Q: The target is a bacterial protein annotated as "RNA signal recognition particle 4.5S RNA".

Target sequence: MTYIDGYLAPVPAHKREAYIALGKKTGAVLMEYGALRIVESWIDDESGDDSQFHAEDARGDLENRTDGMVTTFAQAMRTQGDEGVVFSWVEWPDKETRDRGLAAAMADPRMQVNDEEGAFDGKRLIASGFTPILEF

Starting minibinder: SELEEVLLSADPGDSEEIRRALRAALDFARSQGFDDDSTRRLLRYVRNASRLDEDLGRKLAEAFRRAAASGSSRSNPVFWFILASMIASAN

Predicted starting complex, target first:
């Protein structure tokens, strides 16, 4: 049974190429330590904007809606400005391999090579581990 | 502090090398403002990894010390993914 680490993060669009370049370097380290597959994906342009779903005259009503109405990943991440969202995951053969692999990767000097500051705010990244419960 | 002593001495079987790794992880967690639960989860992960391989524990301690000294690893998304995953995977 595979094990999955998934994450979401907001990333400024003008830093997308820097994000990809850093991810290539650091993802290779995860693969060396036992990851089976890594996918990093960028949110589609229209998924965070629901203004077309609501009439312009009704927009004030939407802003007065109850707290906690969240329909998209961009809304959940509270993106601002030119920010997109990465929806990404790492597939591992099992949790034991994943635990060893994450520790080894964190300790690997290649993970210490940082690119430009401000690719995104790391504290806004959220992550969880998952056990698949259904596959087709 | 008193909380630090409890967290670092939770398992009397720890070697000196494991305790050094735990200290480095604790200092890092405090530099990032982690709450108590996130800190406990990180320390548990580090302790388990260090028990499996003390050289890995030593290298983790170095990684955490460097991260604490630099302030933030904002430009390295995989570093933050690994950190969040360590915390989230606590039993």
């Amino acid at each position: 049974m595979t094990y999955i680490d998934g994450y979401l993060a907001p990333v400024p669009a003008h830093k997308r190429e820097a994000y990809i370049a850093l991810g290539k370097k650091t993802g290779a380290v995860l693969m060396e330590y036992g990851a089976l597959r890594i996918v990093e994906s960028w949110i589609d342009d229209e998924s965070g904007d629901d203004s077309q779903f609501h009439a312009e005259d009704a927009r004030g009503d939407l802003e007065n809606r109850t707290d906690g109405m969240v329909t998209t990943f961009a809304q959940a991440m509270r993106t601002q400005g030119d920010e997109g969202v990465v929806f990404s995951w790492v597939e591992w053969p099992d949790k034991e391999t994943r635990d060893r692999g994450l520790a080894a990767a964190m300790a690997d000097p290649r993970m210490q090579v940082n690119d430009e500051e401000g690719a995104f705010d790391g504290k806004r990244l959220i992550a969880s581990g998952f056990t698949p419960i259904l596959e087709f | 502090s008193e909380l630090e002593e409890v967290l670092l001495s939770a398992d009397p079987g720890d070697s000196e090398e494991i305790r050094r790794a735990l200290r480095a992880a604790l200092d890092f967690a405090r530099s990032q403002g982690f709450d108590d639960d996130s800190t406990r989860r990180l320390l548990r992960y580090v302790r388990n990894a260090s028990r499996l391989d003390e050289d890995l524990g030593r290298k983790l301690a170095e990684a955490f010390r460097r991260a604490a000294a630099s302030g933030s690893s904002r430009s390295n998304p995989v570093f933050w993914f690994i950190l969040a995953s360590m915390i989230a995977s606590a039993n």

A: All structures and binding effects discussed here are computed predictions, not measurements.

Q: The first candidate is S72->V, at a binder loop serine with no steady hold on the target. This swap would impair recognition. True?

A: Not true; predicted recognition stays steady. The valine only grazes target Q112 and V113, probably burying too little surface to matter. The starting design remains the incumbent.

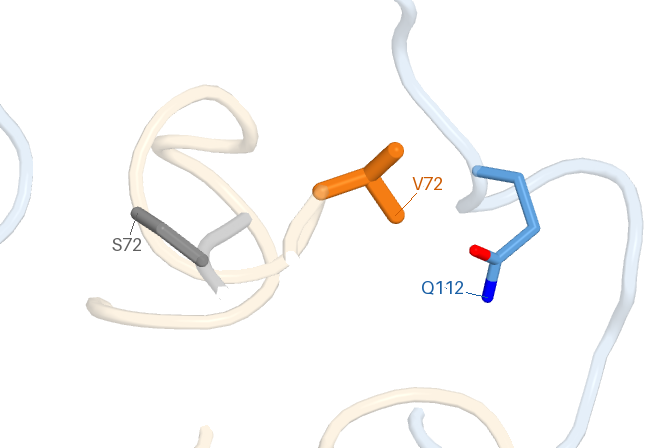
S72->V near target Q112, with the old binder laid onto the new pose, the old side chain gray, the new one orange and target residues blue. Only one of the repeated predictions is pictured each time, with dashes for its possible hydrogen bonds; the description keeps to bonds found in a majority of the models.

Q: Binder F79, in helix 5, rests against target M106. Does F79->L make the association less stable?

A: No, modelled stability is about the same, so F79 stays. Leucine still reaches M106, suggesting that this contact does not need an aromatic ring.

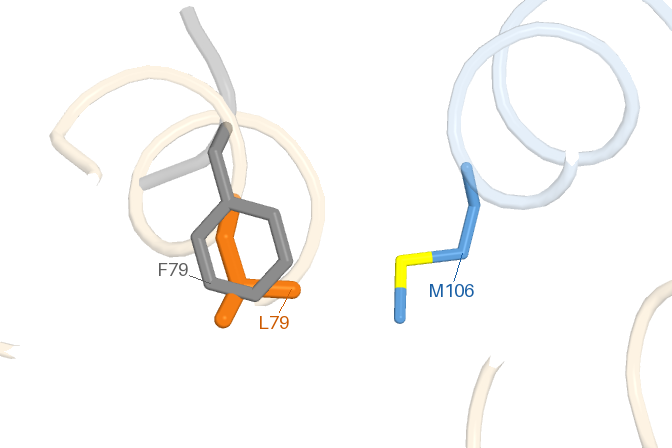
F79->L beside target M106.

Q: In binder helix 4, L60 touches target A103, M106 and A107, and R66 hydrogen-bonds to target Q112. The binder's loop R74 lies against target D121, and its helix 5 S85 makes a backbone hydrogen bond to target R98. What would L60->W + R66->T + R74->D + S85->R do to binding strength?

A: Probably weaken it, so the set is dropped. The prediction cannot place this binder reliably, leaving no contacts to explain the loss. Crowding by the larger side chains, or repulsion between the new aspartate and target D121, is plausible, but no single swap can be blamed.

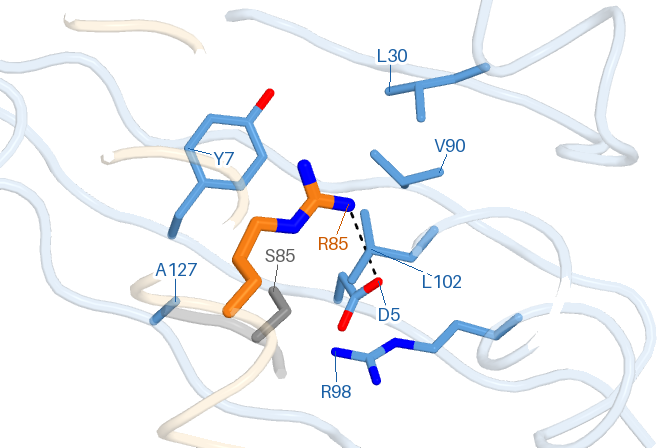
S85->R among target D5, Y7, L30, V90, R98, L102 and A127.

Q: Binder W80, in helix 5, lies on target G122 and K123. Would you expect W80->L to help engagement?

A: No, predicted engagement seems unaffected, and the incumbent stands. Leucine keeps G122 and loses K123, while binder L56 and L83 pick up target A104 and M106, respectively. The large ring appears dispensable.

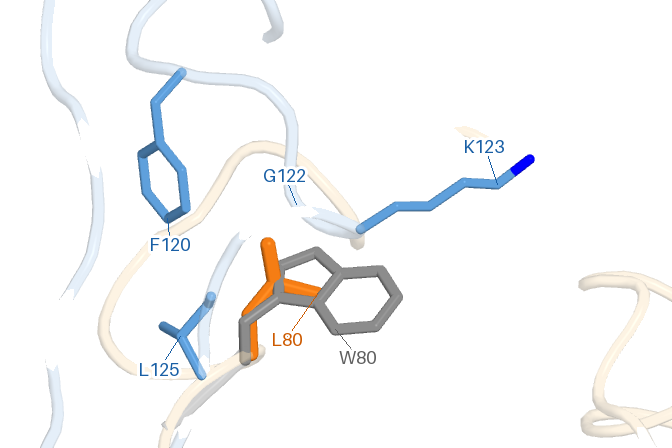
W80->L with target F120, G122, K123 and L125.

Q: Binder loop residue S89 hydrogen-bonds to target R98. Does the S89->E variant retain less affinity than the incumbent?

A: No, it is predicted to retain about the same, and it is not adopted. Glutamate trades that bond for a salt bridge with target K95, but also sits near negatively charged target D99. The gain and the costs may cancel.

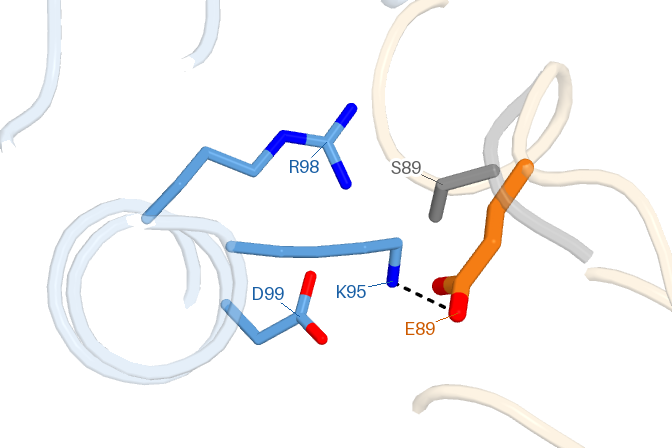
S89->E with target K95, R98 and D99.

Q: Binder L56, in helix 4, touches target A103. Explain what L56->E does to binding.

A: It impairs predicted binding, so leucine stays. Glutamate lies against target A104 instead. Binder Y45 loses its packing against target A103, and binder K59 replaces L60 against target A107. A likely cost is partly burying a charge beside alanines, whose methyl groups cannot replace the water it sheds.

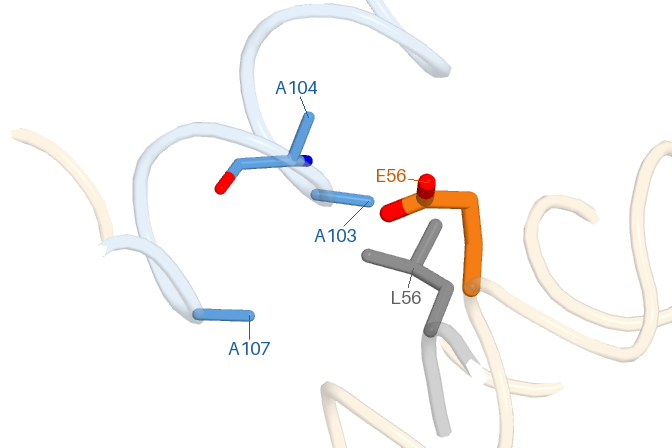
L56->E with target A103, A104 and A107.

Q: Binder M86, in helix 5, contacts target M106. M86->L would impair recognition. True?

A: Not true; computed recognition holds steady, and M86 stays. Leucine keeps M106 and adds target L102, so either nonpolar side chain seems to serve.

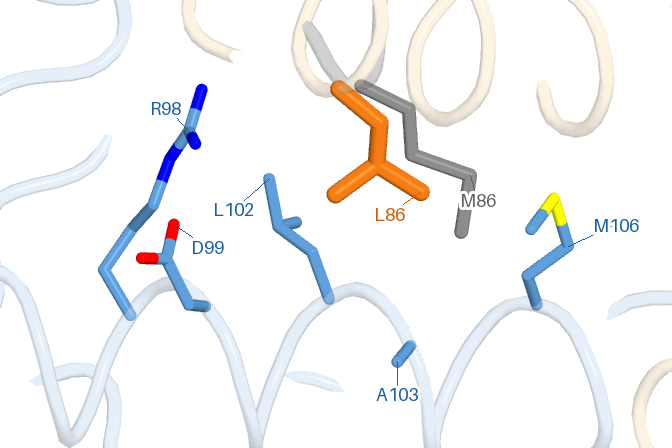
M86->L with target R98, D99, L102, A103 and M106.

Q: Back in the loop, binder S89 has its hydrogen bond to target R98. Does S89->A make the association less stable?

A: No, predicted stability is about the same, leaving the incumbent in place. Alanine gives up that bond and makes a backbone hydrogen bond to target K95. Since glutamate is also tolerated, the serine hydroxyl looks inessential.

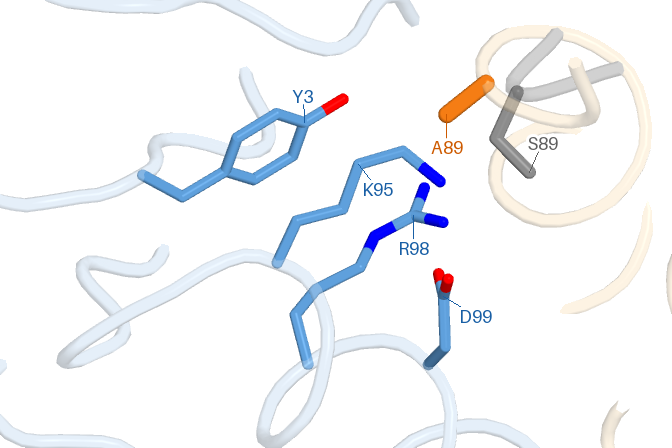
S89->A with target Y3, K95, R98 and D99.

Q: Binder R66, in helix 4, leans on target Q112 and hydrogen-bonds to it. What would R66->E do to binding strength, if anything?

A: Probably nothing, by the prediction, so R66 stays. Glutamate makes no lasting target contact, which suggests the Q112 bond is worth little, perhaps because water can replace it.

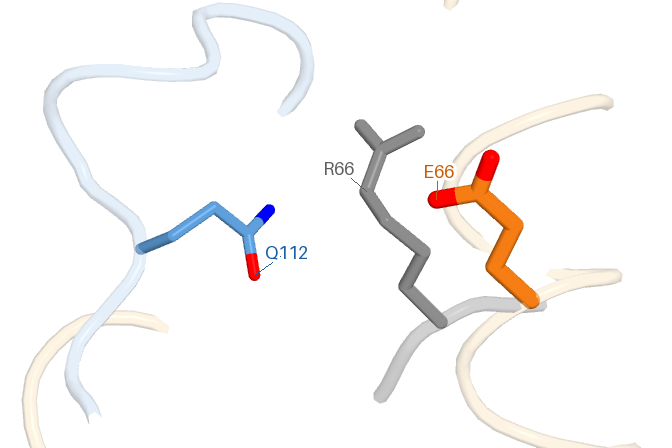
R66->E near target Q112.

Q: Binder S85, in helix 5, has a backbone hydrogen bond to target R98. Would you expect S85->T to help engagement?

A: No, modelled engagement seems unaffected, and serine is kept. Threonine preserves the bond and adds contact with target D5. There seems to be room for a methyl group, but little reward for it beside a charged residue.

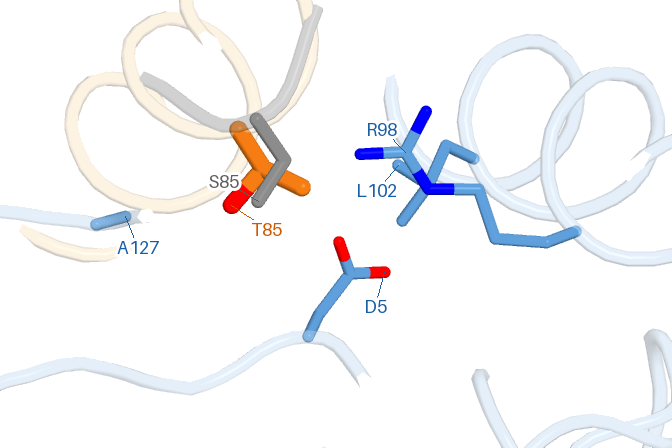
S85->T with target D5, R98, L102 and A127.

Q: Binder I82, in helix 5, nestles against target L102, A105 and M106. Does the I82->L variant retain less affinity than the incumbent?

A: No, it is predicted to hold more, and becomes the incumbent. Leucine keeps A105 and M106 and reaches target M111 in place of L102. Binder L52 gains target E96, and binder L56 gains target R100 and A104, though some other packing is lost. Moving the side chain's branch outward probably fits this nonpolar patch better and lets the neighboring helices settle differently.

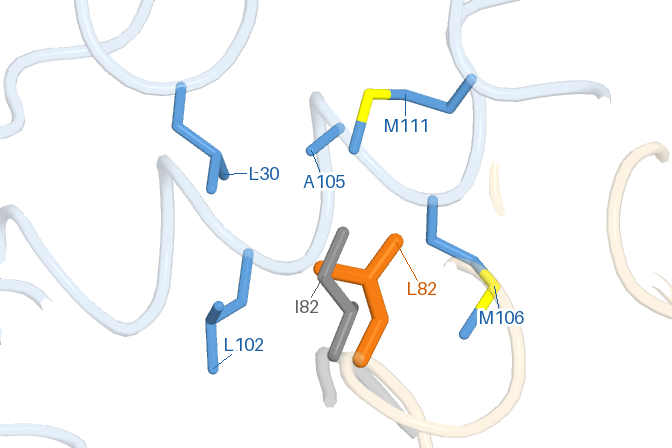
I82->L with target L30, L102, A105, M106 and M111.

Q: Binder Y45, in helix 3, now touches target D99 and hydrogen-bonds to the target backbone at D99 and A103. Explain what Y45->F does to binding.

A: It enhances predicted binding and is carried forward. Without the hydroxyl those bonds vanish, and the ring lies against target D99, L102 and A103. This spot apparently favors nonpolar packing: hydrogen bonds do not always repay the cost of removing a polar group from water.

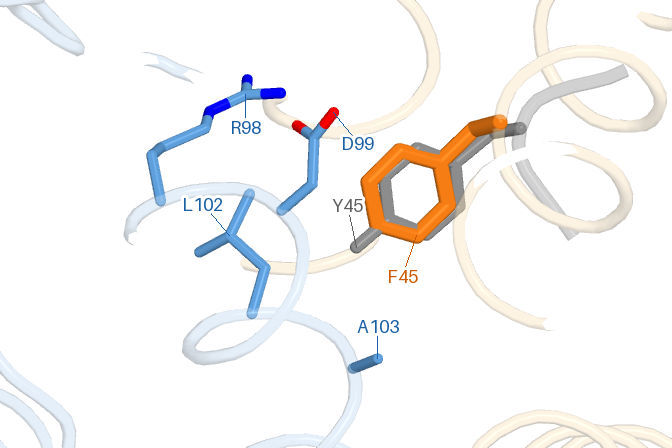
Y45->F with target R98, D99, L102 and A103.

Q: Binder L56, in helix 4, touches target R100, A103 and A104. In binder helix 5, P77 meets target L22, G118 and F120; F81 meets target Y7 and L125; and L82 meets target A105, M106 and M111. L56->T + P77->W + F81->R + L82->F would impair recognition. True?

A: True, recognition is predicted to suffer, and the incumbent stands. Threonine keeps only target A103. Yet tryptophan adds target Y19 and A119, phenylalanine adds target L30 and L102, and arginine gains a hydrogen bond to target Y19 and a salt bridge with target E40. More contacts need not mean a better fit. Crowding, a buried charge or the lost leucine packing could outweigh them, but the swaps cannot be judged separately.

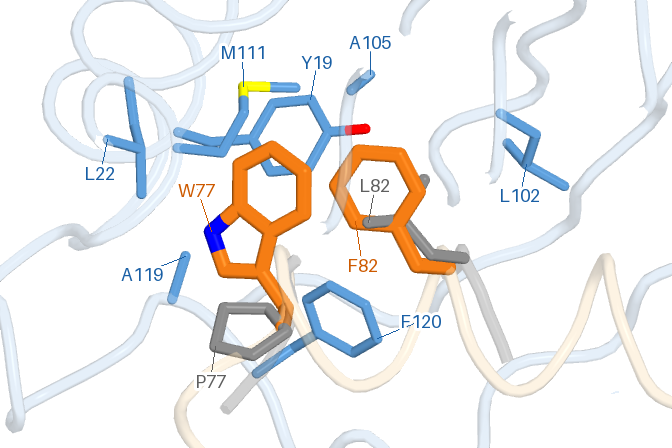
P77->W + L82->F with target Y19, L22, L102, A105, M111, A119 and F120.

Q: Binder N48, in helix 3, has no consistent target contact. Does N48->R make the association less stable?

A: No, the modelled association becomes more stable, and R48 joins the incumbent. The longer side chain forms a salt bridge with target D99, which seems to outweigh the nearby positive charges of target K95 and R98. Binder N76 also gains contacts with target M111 and V113.

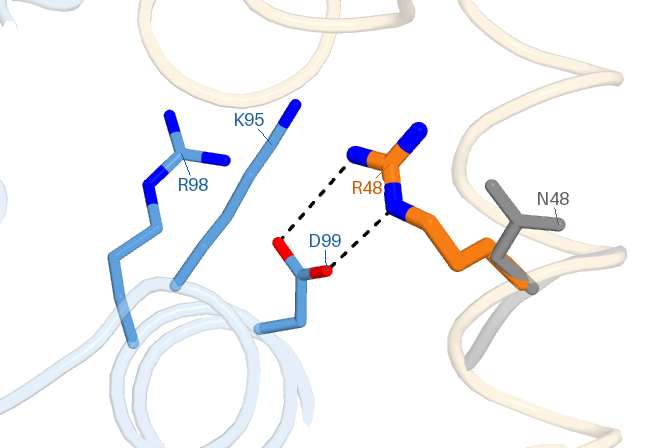
N48->R with target K95, R98 and D99.

Q: On the binder, A49 in helix 3 grazes target A103, K59 in helix 4 rests on target A107, loop S72 has no steady partner, and W80 in helix 5 covers target G122 and K123. What would A49->V + K59->A + S72->V + W80->R do to binding strength?

A: The prediction is that it strengthens, and all four swaps are kept. Binder V49 presses against target D99 and A103, and R80 against target G122 and L125. Binder A59 only brushes A107, and V72 stays free of the target. Elsewhere, binder D53 gains a salt bridge with target R100, and binder A63 reaches A107. Better filling at position 49 is a plausible contributor, but only S72->V has appeared alone, with no clear effect, so credit belongs to the set.

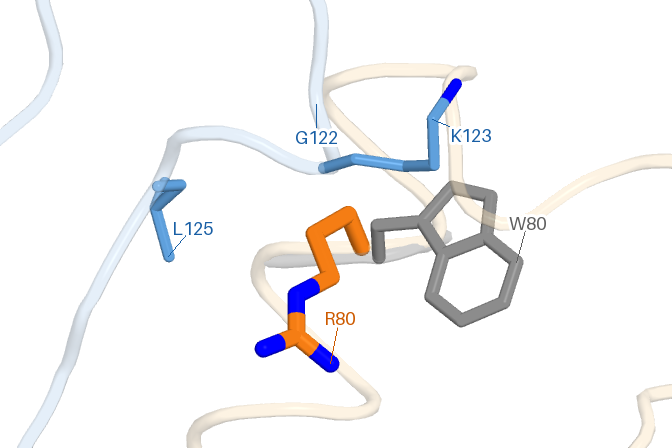
W80->R with target G122, K123 and L125.

Q: Binder loop residue A90 just brushes target Y3. Would you expect A90->V to help engagement?

A: No, computed engagement seems unaffected, so alanine stays. Valine makes a backbone hydrogen bond to target K95, while binder F45 loses target L102. So near the chain's end, added bulk may find little to grip.

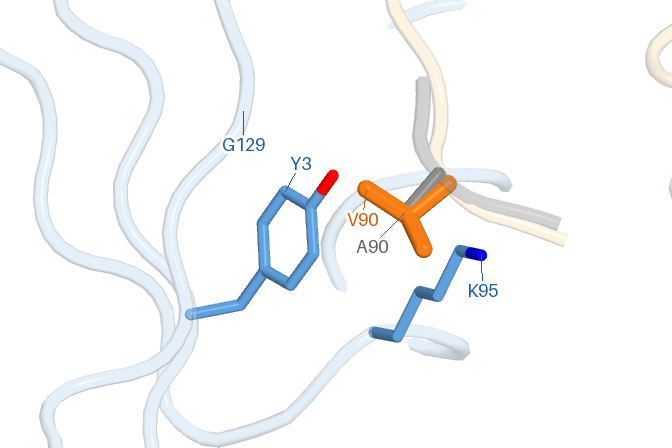
A90->V with target Y3, K95 and G129.

Q: Binder L52, in helix 3, touches target E96 and makes a backbone hydrogen bond to target R100. Binder loop N76 hydrogen-bonds to target D115 and the V113 backbone. In binder helix 5, P77 meets target L22, G118 and F120, and V78 meets target L22, T26, M111 and V113. Does L52->V + N76->H + P77->S + V78->L retain less affinity than the incumbent?

A: Yes, it is predicted to retain less, and is set aside. Valine hardly reaches target E96 and R100. Histidine bonds to the target backbone at V113 and N114 but loses D115. Serine bonds to the target F120 backbone but loses L22 and G118, and leucine keeps only target T26 and M111. Thinner packing, particularly around target L22, may explain the result, though no swap is isolated.

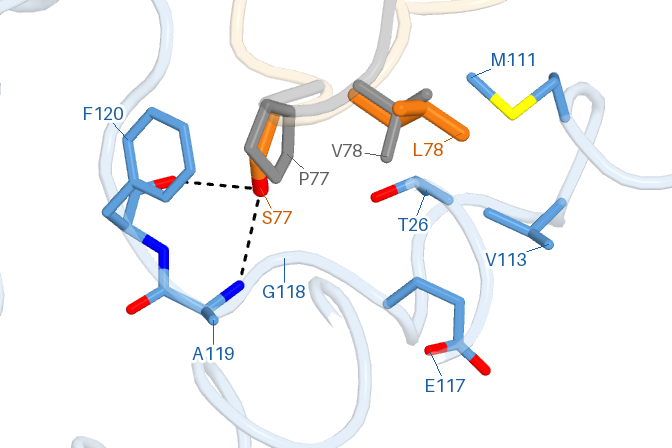
P77->S + V78->L with target T26, M111, V113, E117, G118, A119 and F120.

Q: Which design is best overall?

A: The one carrying Y45->F + N48->R + A49->V + K59->A + S72->V + W80->R + I82->L. Its predicted binding is far better than the starting design's, and its interface is confidently modelled.

Final sequence: SELEEVLLSADPGDSEEIRRALRAALDFARSQGFDDDSTRRLLRFVRRVSRLDEDLGRALAEAFRRAAASGVSRSNPVFRFLLASMIASAN

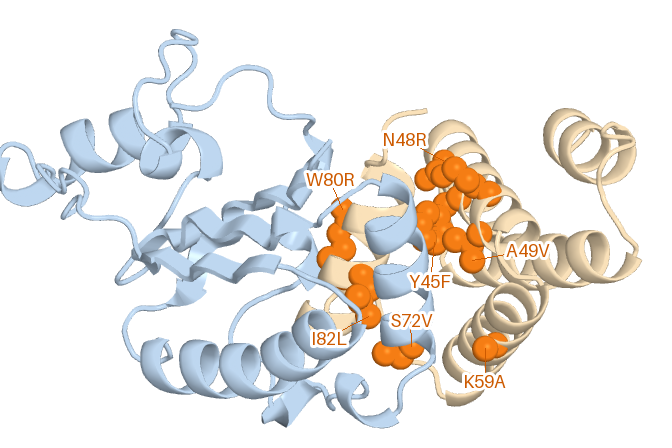
The final complex, with the target pale blue, the binder pale orange and side chains that differ from the start as orange spheres.

Q: What does this target want from a binder?

A: The predictions favor well-fitted nonpolar side chains along target L102 to A107 and at M111, supplied by binder F45, V49, L56, L60, F79, L82 and M86. Single swaps support phenylalanine over tyrosine at 45 and leucine over isoleucine at 82. Binder P77, V78 and F81 extend the packing toward target Y7, L22, T26 and F120.

Alongside that patch, they favor complementary charges: binder R48 with target D99 and, less certainly, binder D53 with target R100. Binder positions 66, 72, 79, 80, 85, 86, 89 and 90 tolerate the single swaps tried, without clear gain.

They argue against glutamate at binder 56. More tentatively, since the evidence comes from combined swaps, they disfavor loading the packed face with bulky or charged side chains, or giving up the close packing at binder 52, 77 and 78.